# Side-chain swaps in a nanobody against a longin domain protein

The target is a longin domain-containing protein from Peronosporaceae.

Target sequence: MSIFYCVVANSHCPLAEHSNGGDKSMNEFAQKLLKKLNLAEDAVESMDFDGKTYSYRVDNEVAYVCVTNAAFGKSSAALFLKHINQLFDNQFGIRGKATKLKLDMNRDFAPTLKKQMVSLERQ

Starting nanobody, numbered sequentially along the chain: EVQLVESGGGLVQTGGSLRLSCTASGSPISKYSMGWYRQVPGTQYELVAGIMRRGITLYEDSVKGRFTISRDNAKNTLYLQMNSLKPEDTGMYYCAGQRSVSDPDSWGQGTQVTVSS

The structures here are computed, not measured, so every effect on binding is a prediction.

## Design 1: L58E

The binder's Leu58, in CDR2, rests against the target's Phe29, Met47, Phe49 and Tyr54. With L58E, the nanobody is predicted to be a far looser binder than the parent sequence. It finds no reliable placement, probably because burying a charge in this oily patch is costly.

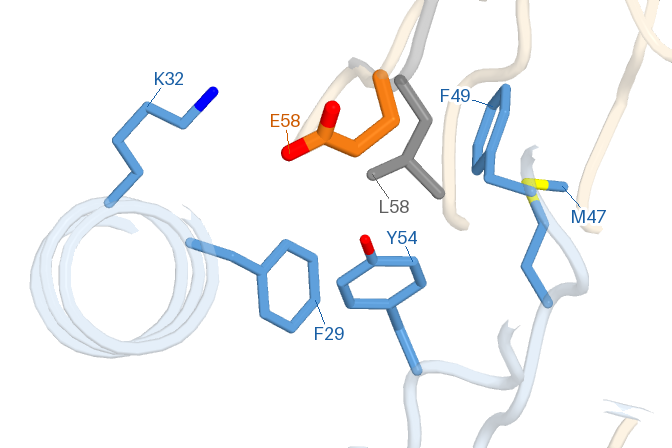
L58E beside target Phe29, Met47, Phe49 and Tyr54, with the old side chain gray, the new one orange and target residues blue. Throughout, dashed lines are the polar contacts of just the one model drawn; the description keeps to bonds found in a majority of the models.

## Design 2: S33T and R54I

Ser33, in CDR1, hydrogen-bonds to the target's Glu45. Arg54, in CDR2, lies against target Leu37 and forms a salt bridge with Glu41. Here is the call for the pair: predicted binding is up.

Thr33 keeps the hydrogen bond and adds contact with target Met47. Ile54 gives up the salt bridge and nestles among target Leu33, Leu37 and Tyr56. The added hydrophobic contact may outweigh the losses, which include the hydrogen bonds from binder Ser100 to the target backbone. Both swaps join the parent sequence.

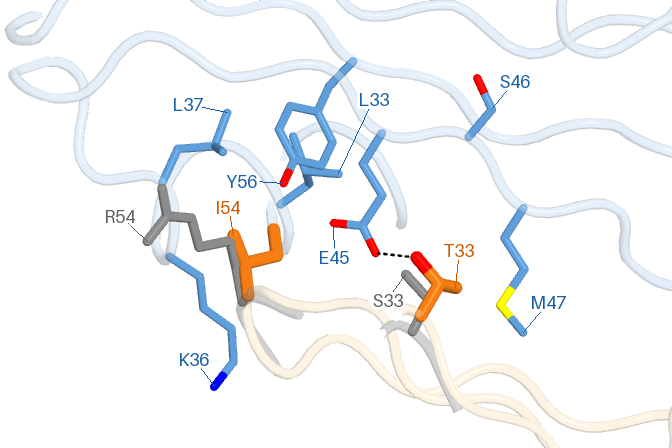
R54I and S33T with target Leu33, Leu37, Glu45, Met47 and Tyr56.

## Design 3: I56V, L58V and Y59H

In CDR2, Ile56 leans on the target helix at Phe29, Lys32, Leu33 and Lys36. Leu58 sits in its oily patch, and Tyr59 grazes target Phe49. The prediction rates this trio beneficial.

Val56 keeps the same partners, Val58 loses only target Tyr54, and His59 stays peripheral. Binder Met52 shifts from target Phe29 to Leu33, while binder Ile54 gains target Lys36. Smaller side chains may let the loop settle differently against the helix. All three carry forward.

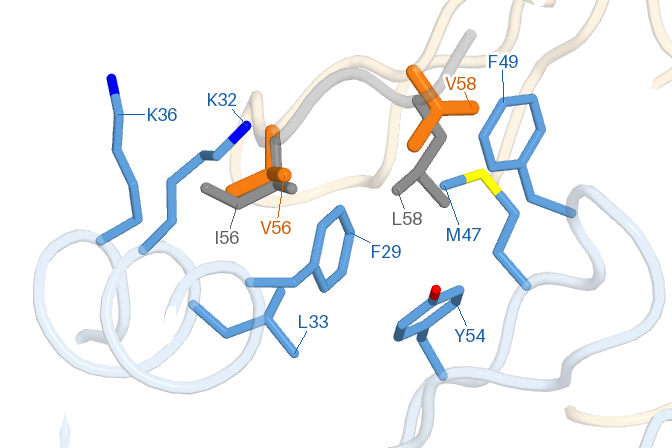
I56V and L58V with target Phe29, Lys32, Leu33, Lys36, Met47 and Phe49.

## Design 4: Q98T

Gln98, in CDR3, hydrogen-bonds to the target's Lys74 and the backbone of its Ser46. According to the prediction, Q98T makes the binder better at holding the target.

Thr98 makes no lasting contact, but binder Arg53 regains the salt bridge to target Glu45 that it had at the start. Exposed hydrogen bonds compete with water and may have been worth little, though the contacts do not fully explain the gain. Thr98 joins the parent sequence.

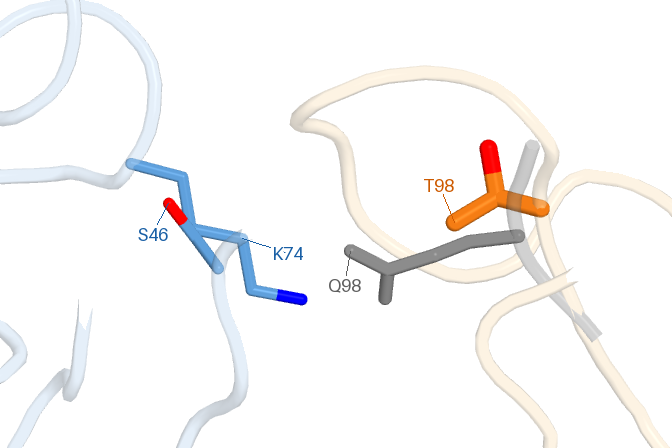
Q98T with target Ser46 and Lys74.

## Design 5: G50F, I54V and S102Q

Gly50, in CDR2, skims the target's Met47, and Ile54 meets target Leu33, Lys36, Leu37 and Tyr56. In CDR3, the backbone of Ser102 hydrogen-bonds to target Lys74. For this variant, predicted association is strongly disfavored relative to the parent sequence.

No trustworthy complex emerges. A phenyl ring may not fit where glycine sat, but the other swaps could contribute. The parent sequence stands.

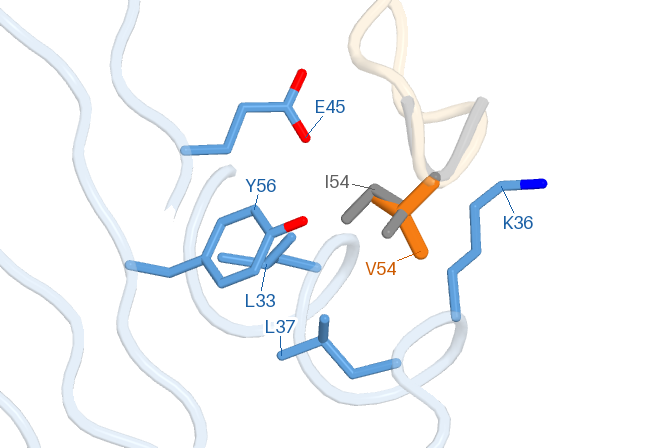
I54V with target Leu33, Lys36, Leu37 and Tyr56.

## Design 6: T33S, V58L and H59Y

These swaps restore starting residues. Thr33 hydrogen-bonds to the target's Glu45, Val58 touches its Phe29, Met47 and Phe49, and His59 brushes Phe49. The resulting nanobody is modeled as a looser binder than the parent sequence.

Ser33 keeps the hydrogen bond, while Leu58 trades target Phe29 for Tyr54. Binder Ile54 and Val56 lose target Lys36 and Lys32, respectively, suggesting a poorer fit along the helix. The swaps are dropped.

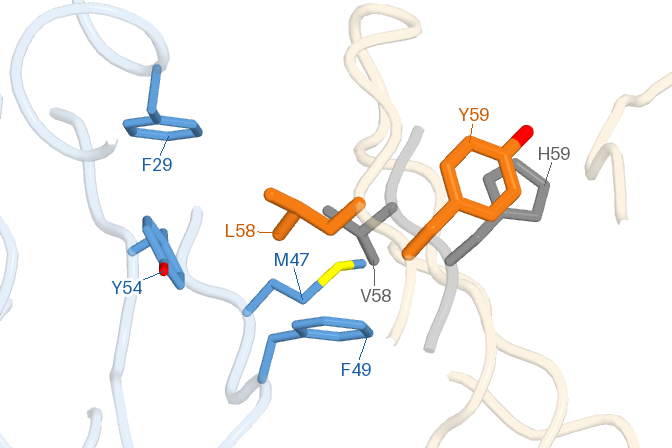
V58L and H59Y with target Phe29, Met47, Phe49 and Tyr54.

## Design 7: V58L and H59Y

This time Thr33 stays, and only Val58, on the target's oily patch, and His59, at its edge, revert. The call is that predicted binding is down.

Leu58 again exchanges target Phe29 for Tyr54, and binder Ile54 again loses target Lys36. The pair therefore costs something even without T33S. Position 58 is the likelier cause, since either residue at 59 makes only glancing contact. Val58 and His59 remain.

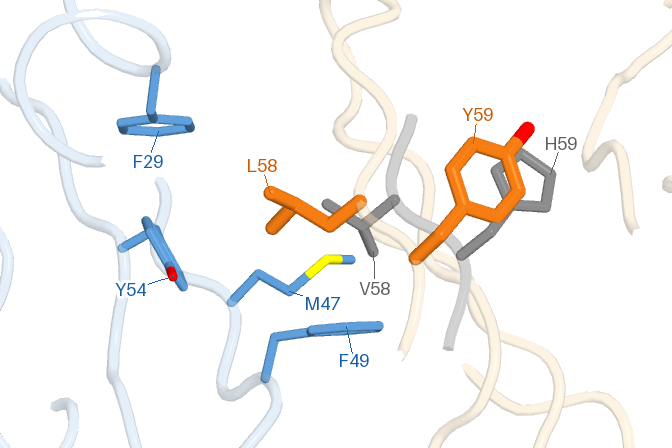
V58L and H59Y with target Phe29, Met47, Phe49 and Tyr54.

## Design 8: T33A, M52L and I54K

Thr33 offers its hydroxyl to the target's Glu45. Met52, in CDR2, lies among target Leu33, Glu45, Met47 and Tyr56, near Ile54's hydrophobic site. The computed verdict on these swaps is severely detrimental.

The variant has no dependable docking position. Losing a hydroxyl, branching a flexible side chain and putting charge among leucines could each be responsible. None is kept.

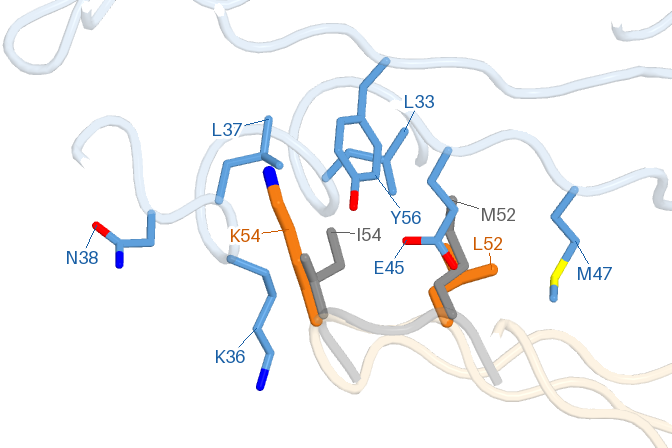
M52L and I54K laid onto the parent's pose, with target Leu33, Leu37, Met47 and Tyr56.

## Design 9: I54G

Here only Ile54 changes, the residue spanning the target's Leu33, Lys36, Leu37 and Tyr56. According to the prediction, I54G makes the binder much worse at holding the target.

Gly54 only grazes target Lys36 and Glu45. Binder Met52 also loses target Leu33, and binder Val56 loses target Lys32. The isoleucine probably both covers a hydrophobic surface and steadies its neighbors, and it stays.

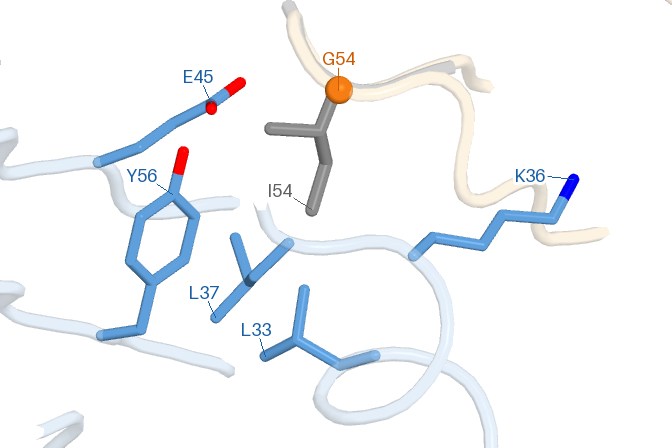
I54G with target Leu33, Lys36, Leu37, Glu45 and Tyr56.

## Design 10: G50L and T57I

Both CDR2 residues make only light contact, Gly50 with the target's Met47 and Thr57 with its Phe29 and Lys32. For the binder carrying both swaps, modeled association is heavily disfavored relative to the parent sequence.

Leu50 now presses against target Met47, while Ile57 merely brushes Lys32. The contacts do not explain the drop, although crowding at position 50 is possible. Neither swap is kept.

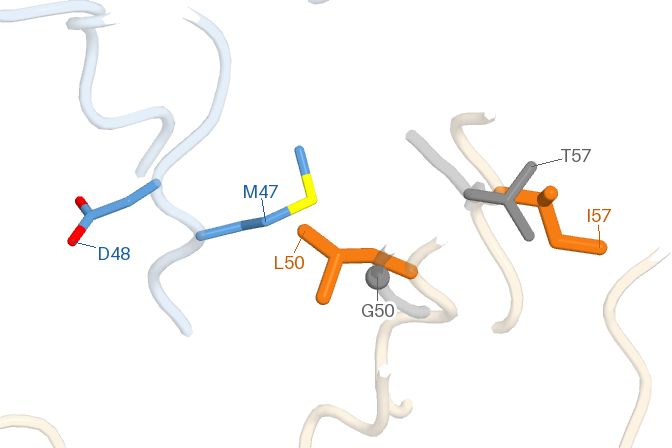
G50L and T57I with target Met47 and Asp48.

## Design 11: G50T, V101S and D103V

Gly50 sits beside the target's Met47. In CDR3, Val101 touches target Val44, Glu45 and Ala78, and Asp103 forms a salt bridge with target Lys74 while lying near the like-charged Asp48. This combination is predicted to bind far more loosely than the parent sequence.

Thr50 reaches target Met47 and Phe49, the Ser101 backbone hydrogen-bonds to target Lys74, and binder Ser102 bonds to target Asp48. Val103 has no stable partner. The new contacts apparently cannot offset the lost packing and salt bridge, or possible crowding at 50. The parent sequence stands.

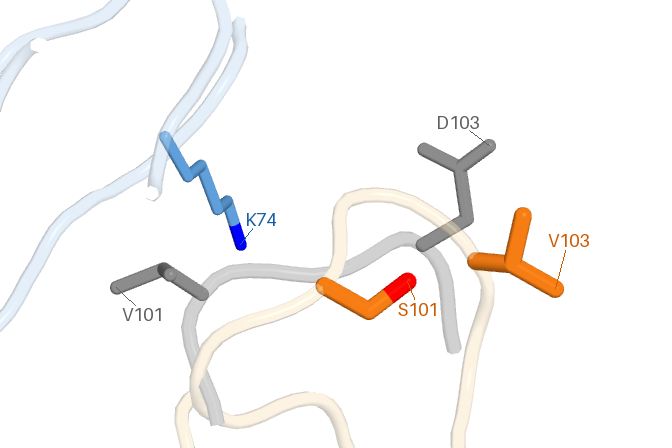
V101S and D103V with target Lys74, the old binder laid onto the new pose.

## Design 12: I51E

Ile51, in CDR2, has only marginal contact with the target's Met47. Here is the call for I51E: predicted binding is essentially flat.

Glu51 is just as marginal. Binder Met52 gains target Ser46, and the backbone of binder Thr57 hydrogen-bonds to target Lys32, with no clear benefit. Unlike position 58, this site probably keeps the charge out of the interface. Ile51 is retained.

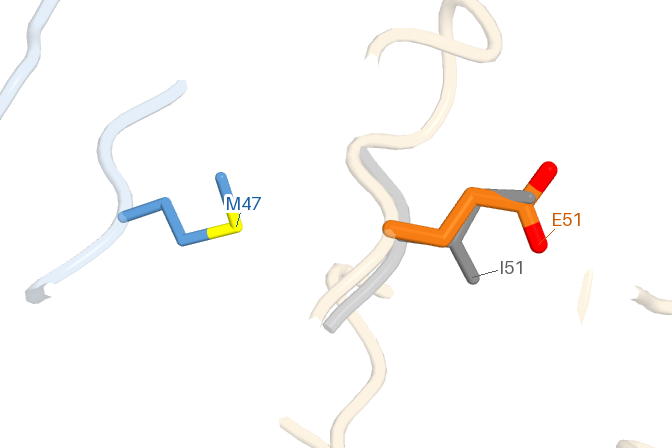
I51E with target Met47.

## Design 13: T33I

Thr33 hydrogen-bonds to the target's Glu45, as serine does in the same position. The prediction finds T33I strongly detrimental.

Ile33 touches Glu45 but cannot hydrogen-bond to it. Binder Val56 also loses target Lys32, and binder Val101 loses target Glu45. A larger, oily group beside a carboxylate likely leaves that charge poorly satisfied. Thr33 stays.

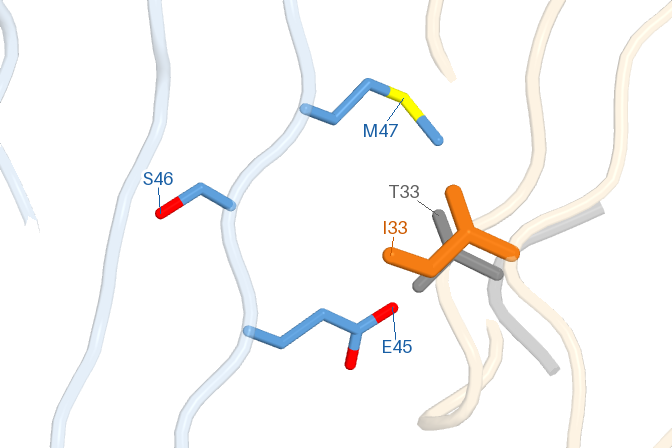
T33I with target Glu45, Ser46 and Met47.

## Design 14: M52I and I54W

Met52 and Ile54 share the target's Leu33 and Tyr56, between its helix and strands. According to the prediction, swapping both leaves the binder far worse at holding the target.

No credible binding arrangement appears. Both replacements are hydrophobic, so shape is the likely problem: isoleucine branches near the backbone, and tryptophan is very bulky. Both are discarded.

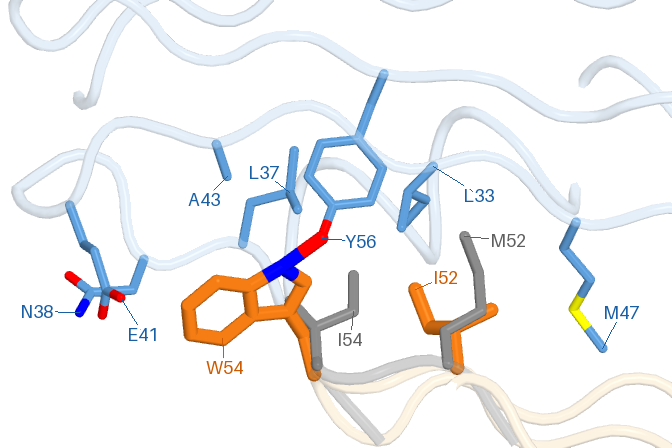
I54W and M52I with target Leu33, Leu37, Met47 and Tyr56.

## Design 15: I51P, I54V and V56E

Ile51 lies just within reach of the target's Met47, while Ile54 and Val56 cover the helix around target Leu33 and Lys36. With these swaps, predicted association is sharply disfavored relative to the parent sequence.

The nanobody cannot be placed with any certainty. Proline may distort CDR2, Val54 offers less surface, and Glu56 would bring charge toward target Phe29 and Leu33, despite the nearby lysines. None carries forward.

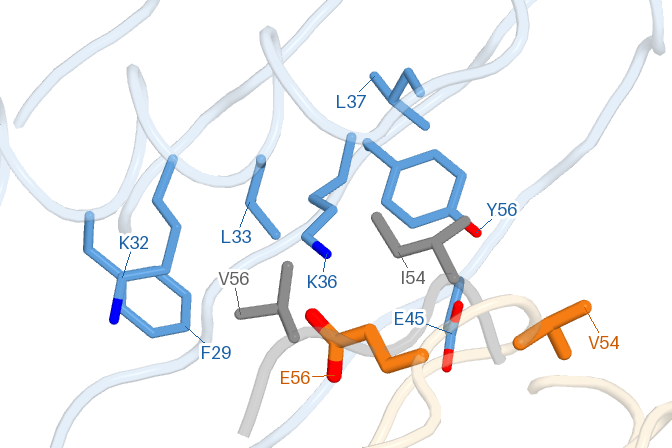
I54V and V56E laid onto the parent's pose, with target Phe29, Lys32, Leu33, Lys36 and Leu37.

## Design 16: V101G, S102T and D103N

Val101 rests on the target's Val44, Glu45 and Ala78, while the Ser102 backbone and the Asp103 charge hold target Lys74. This variant is expected to be a much looser binder than the parent sequence.

Gly101 and Thr102 only skim Lys74, and Asn103 makes no persistent contact. CDR3 seems to lose its hydrophobic and polar footholds together. The swaps are dropped.

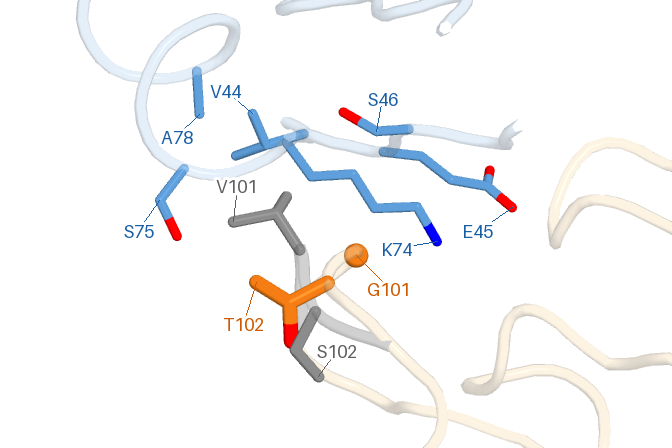
V101G and S102T with target Val44, Glu45, Lys74 and Ala78.

## Design 17: M52A, R53K and D103P

Met52 fills the space by the target's Leu33, Met47 and Tyr56. Its neighbor Arg53 hydrogen-bonds to the backbone of target Val44 and holds Glu45 through packing, a backbone hydrogen bond and a salt bridge. Asp103 pairs with target Lys74. The call for these swaps: predicted binding is down steeply.

No convincing complex forms. Alanine could leave a cavity, lysine lacks arginine's spread of hydrogen-bond donors, and proline removes a charge. Their effects cannot be separated, and the parent sequence stands.

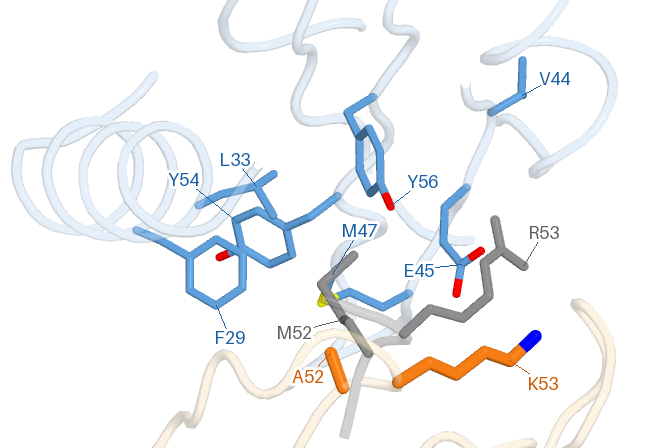
M52A and R53K with target Leu33, Val44, Glu45, Met47 and Tyr56.

## Design 18: S102G

Ser102 reaches the target's Lys74 through a backbone hydrogen bond. The computed verdict on S102G is inconsequential.

Gly102 only brushes Lys74, and target Glu45 loses its salt bridge with binder Arg53 and its contact with binder Val101. The contacts do not explain why this costs so little, but the serine side chain appears dispensable. With no clear gain, Ser102 stays.

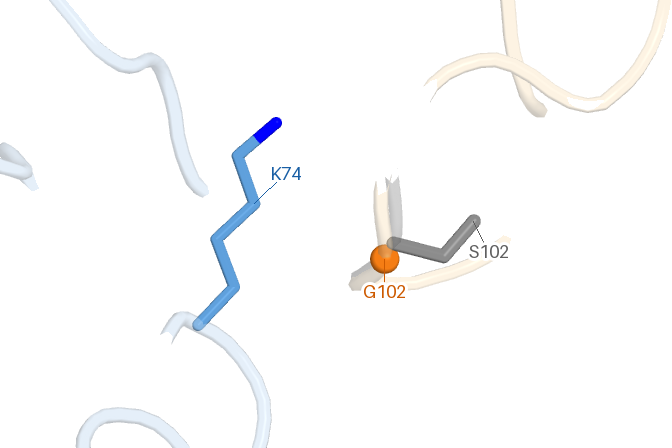
S102G with target Lys74.

## Design 19: G50W, I54M and V101E

Gly50 borders the target's Met47, Ile54 sits by its Leu33 and Leu37, and Val101 meets its Val44, Glu45 and Ala78. According to the prediction, these swaps make the binder much worse at holding the target.

The placement becomes unreliable. Trp50 may crowd the interface, Met54 may fit less snugly, and Glu101 could repel target Glu45. None is kept.

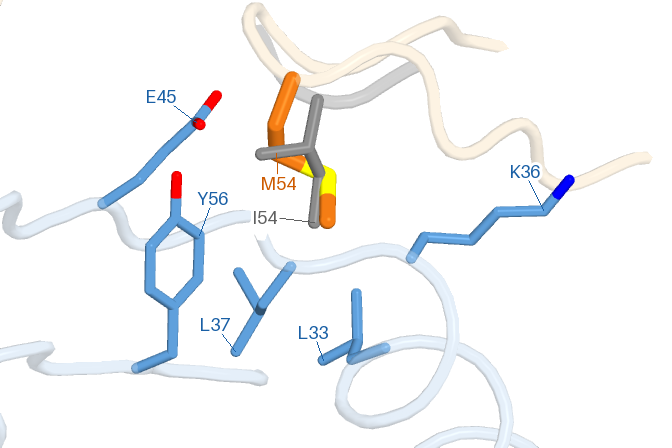
I54M with target Leu33, Lys36, Leu37 and Tyr56.

## The final sequence

The best overall is design 4, carrying S33T, R54I, I56V, L58V, Y59H and Q98T. It is predicted to bind far better than the starting nanobody, with a confidently modeled interface.

Final sequence: EVQLVESGGGLVQTGGSLRLSCTASGSPISKYTMGWYRQVPGTQYELVAGIMRIGVTVHEDSVKGRFTISRDNAKNTLYLQMNSLKPEDTGMYYCAGTRSVSDPDSWGQGTQVTVSS

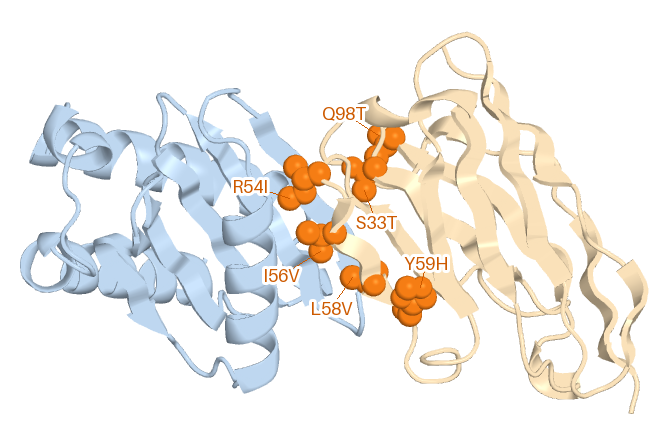
The final complex, with the target pale blue, the binder pale orange and side chains that differ from the start as orange spheres.

## What this target wants

The predictions favor a closely fitted hydrophobic CDR2. Binder Met52, Ile54, Val56 and Val58 cover the target's Phe29, Leu33, Leu37, Met47, Phe49 and Tyr56. Position 54 wants a medium-sized oily side chain, and Val58 with His59 is favored over leucine with tyrosine. Avoid glycine at 54 and glutamate at 58.

Around target Glu45, the predictions favor a small hydroxyl side chain at binder position 33 rather than isoleucine, with Arg53 alongside. In CDR3, they support keeping Val101 against target Val44 and Ala78, and Asp103 paired with target Lys74, though these residues and Arg53 change only in combinations. Threonine beats glutamine at 98 despite losing its target contacts, while positions 51 and 102 each tolerate a swap.

Every design that enlarges Gly50 or replaces Met52 is predicted to bind far worse. Other swaps always accompany those changes, so keeping both residues is a precaution rather than a firm rule.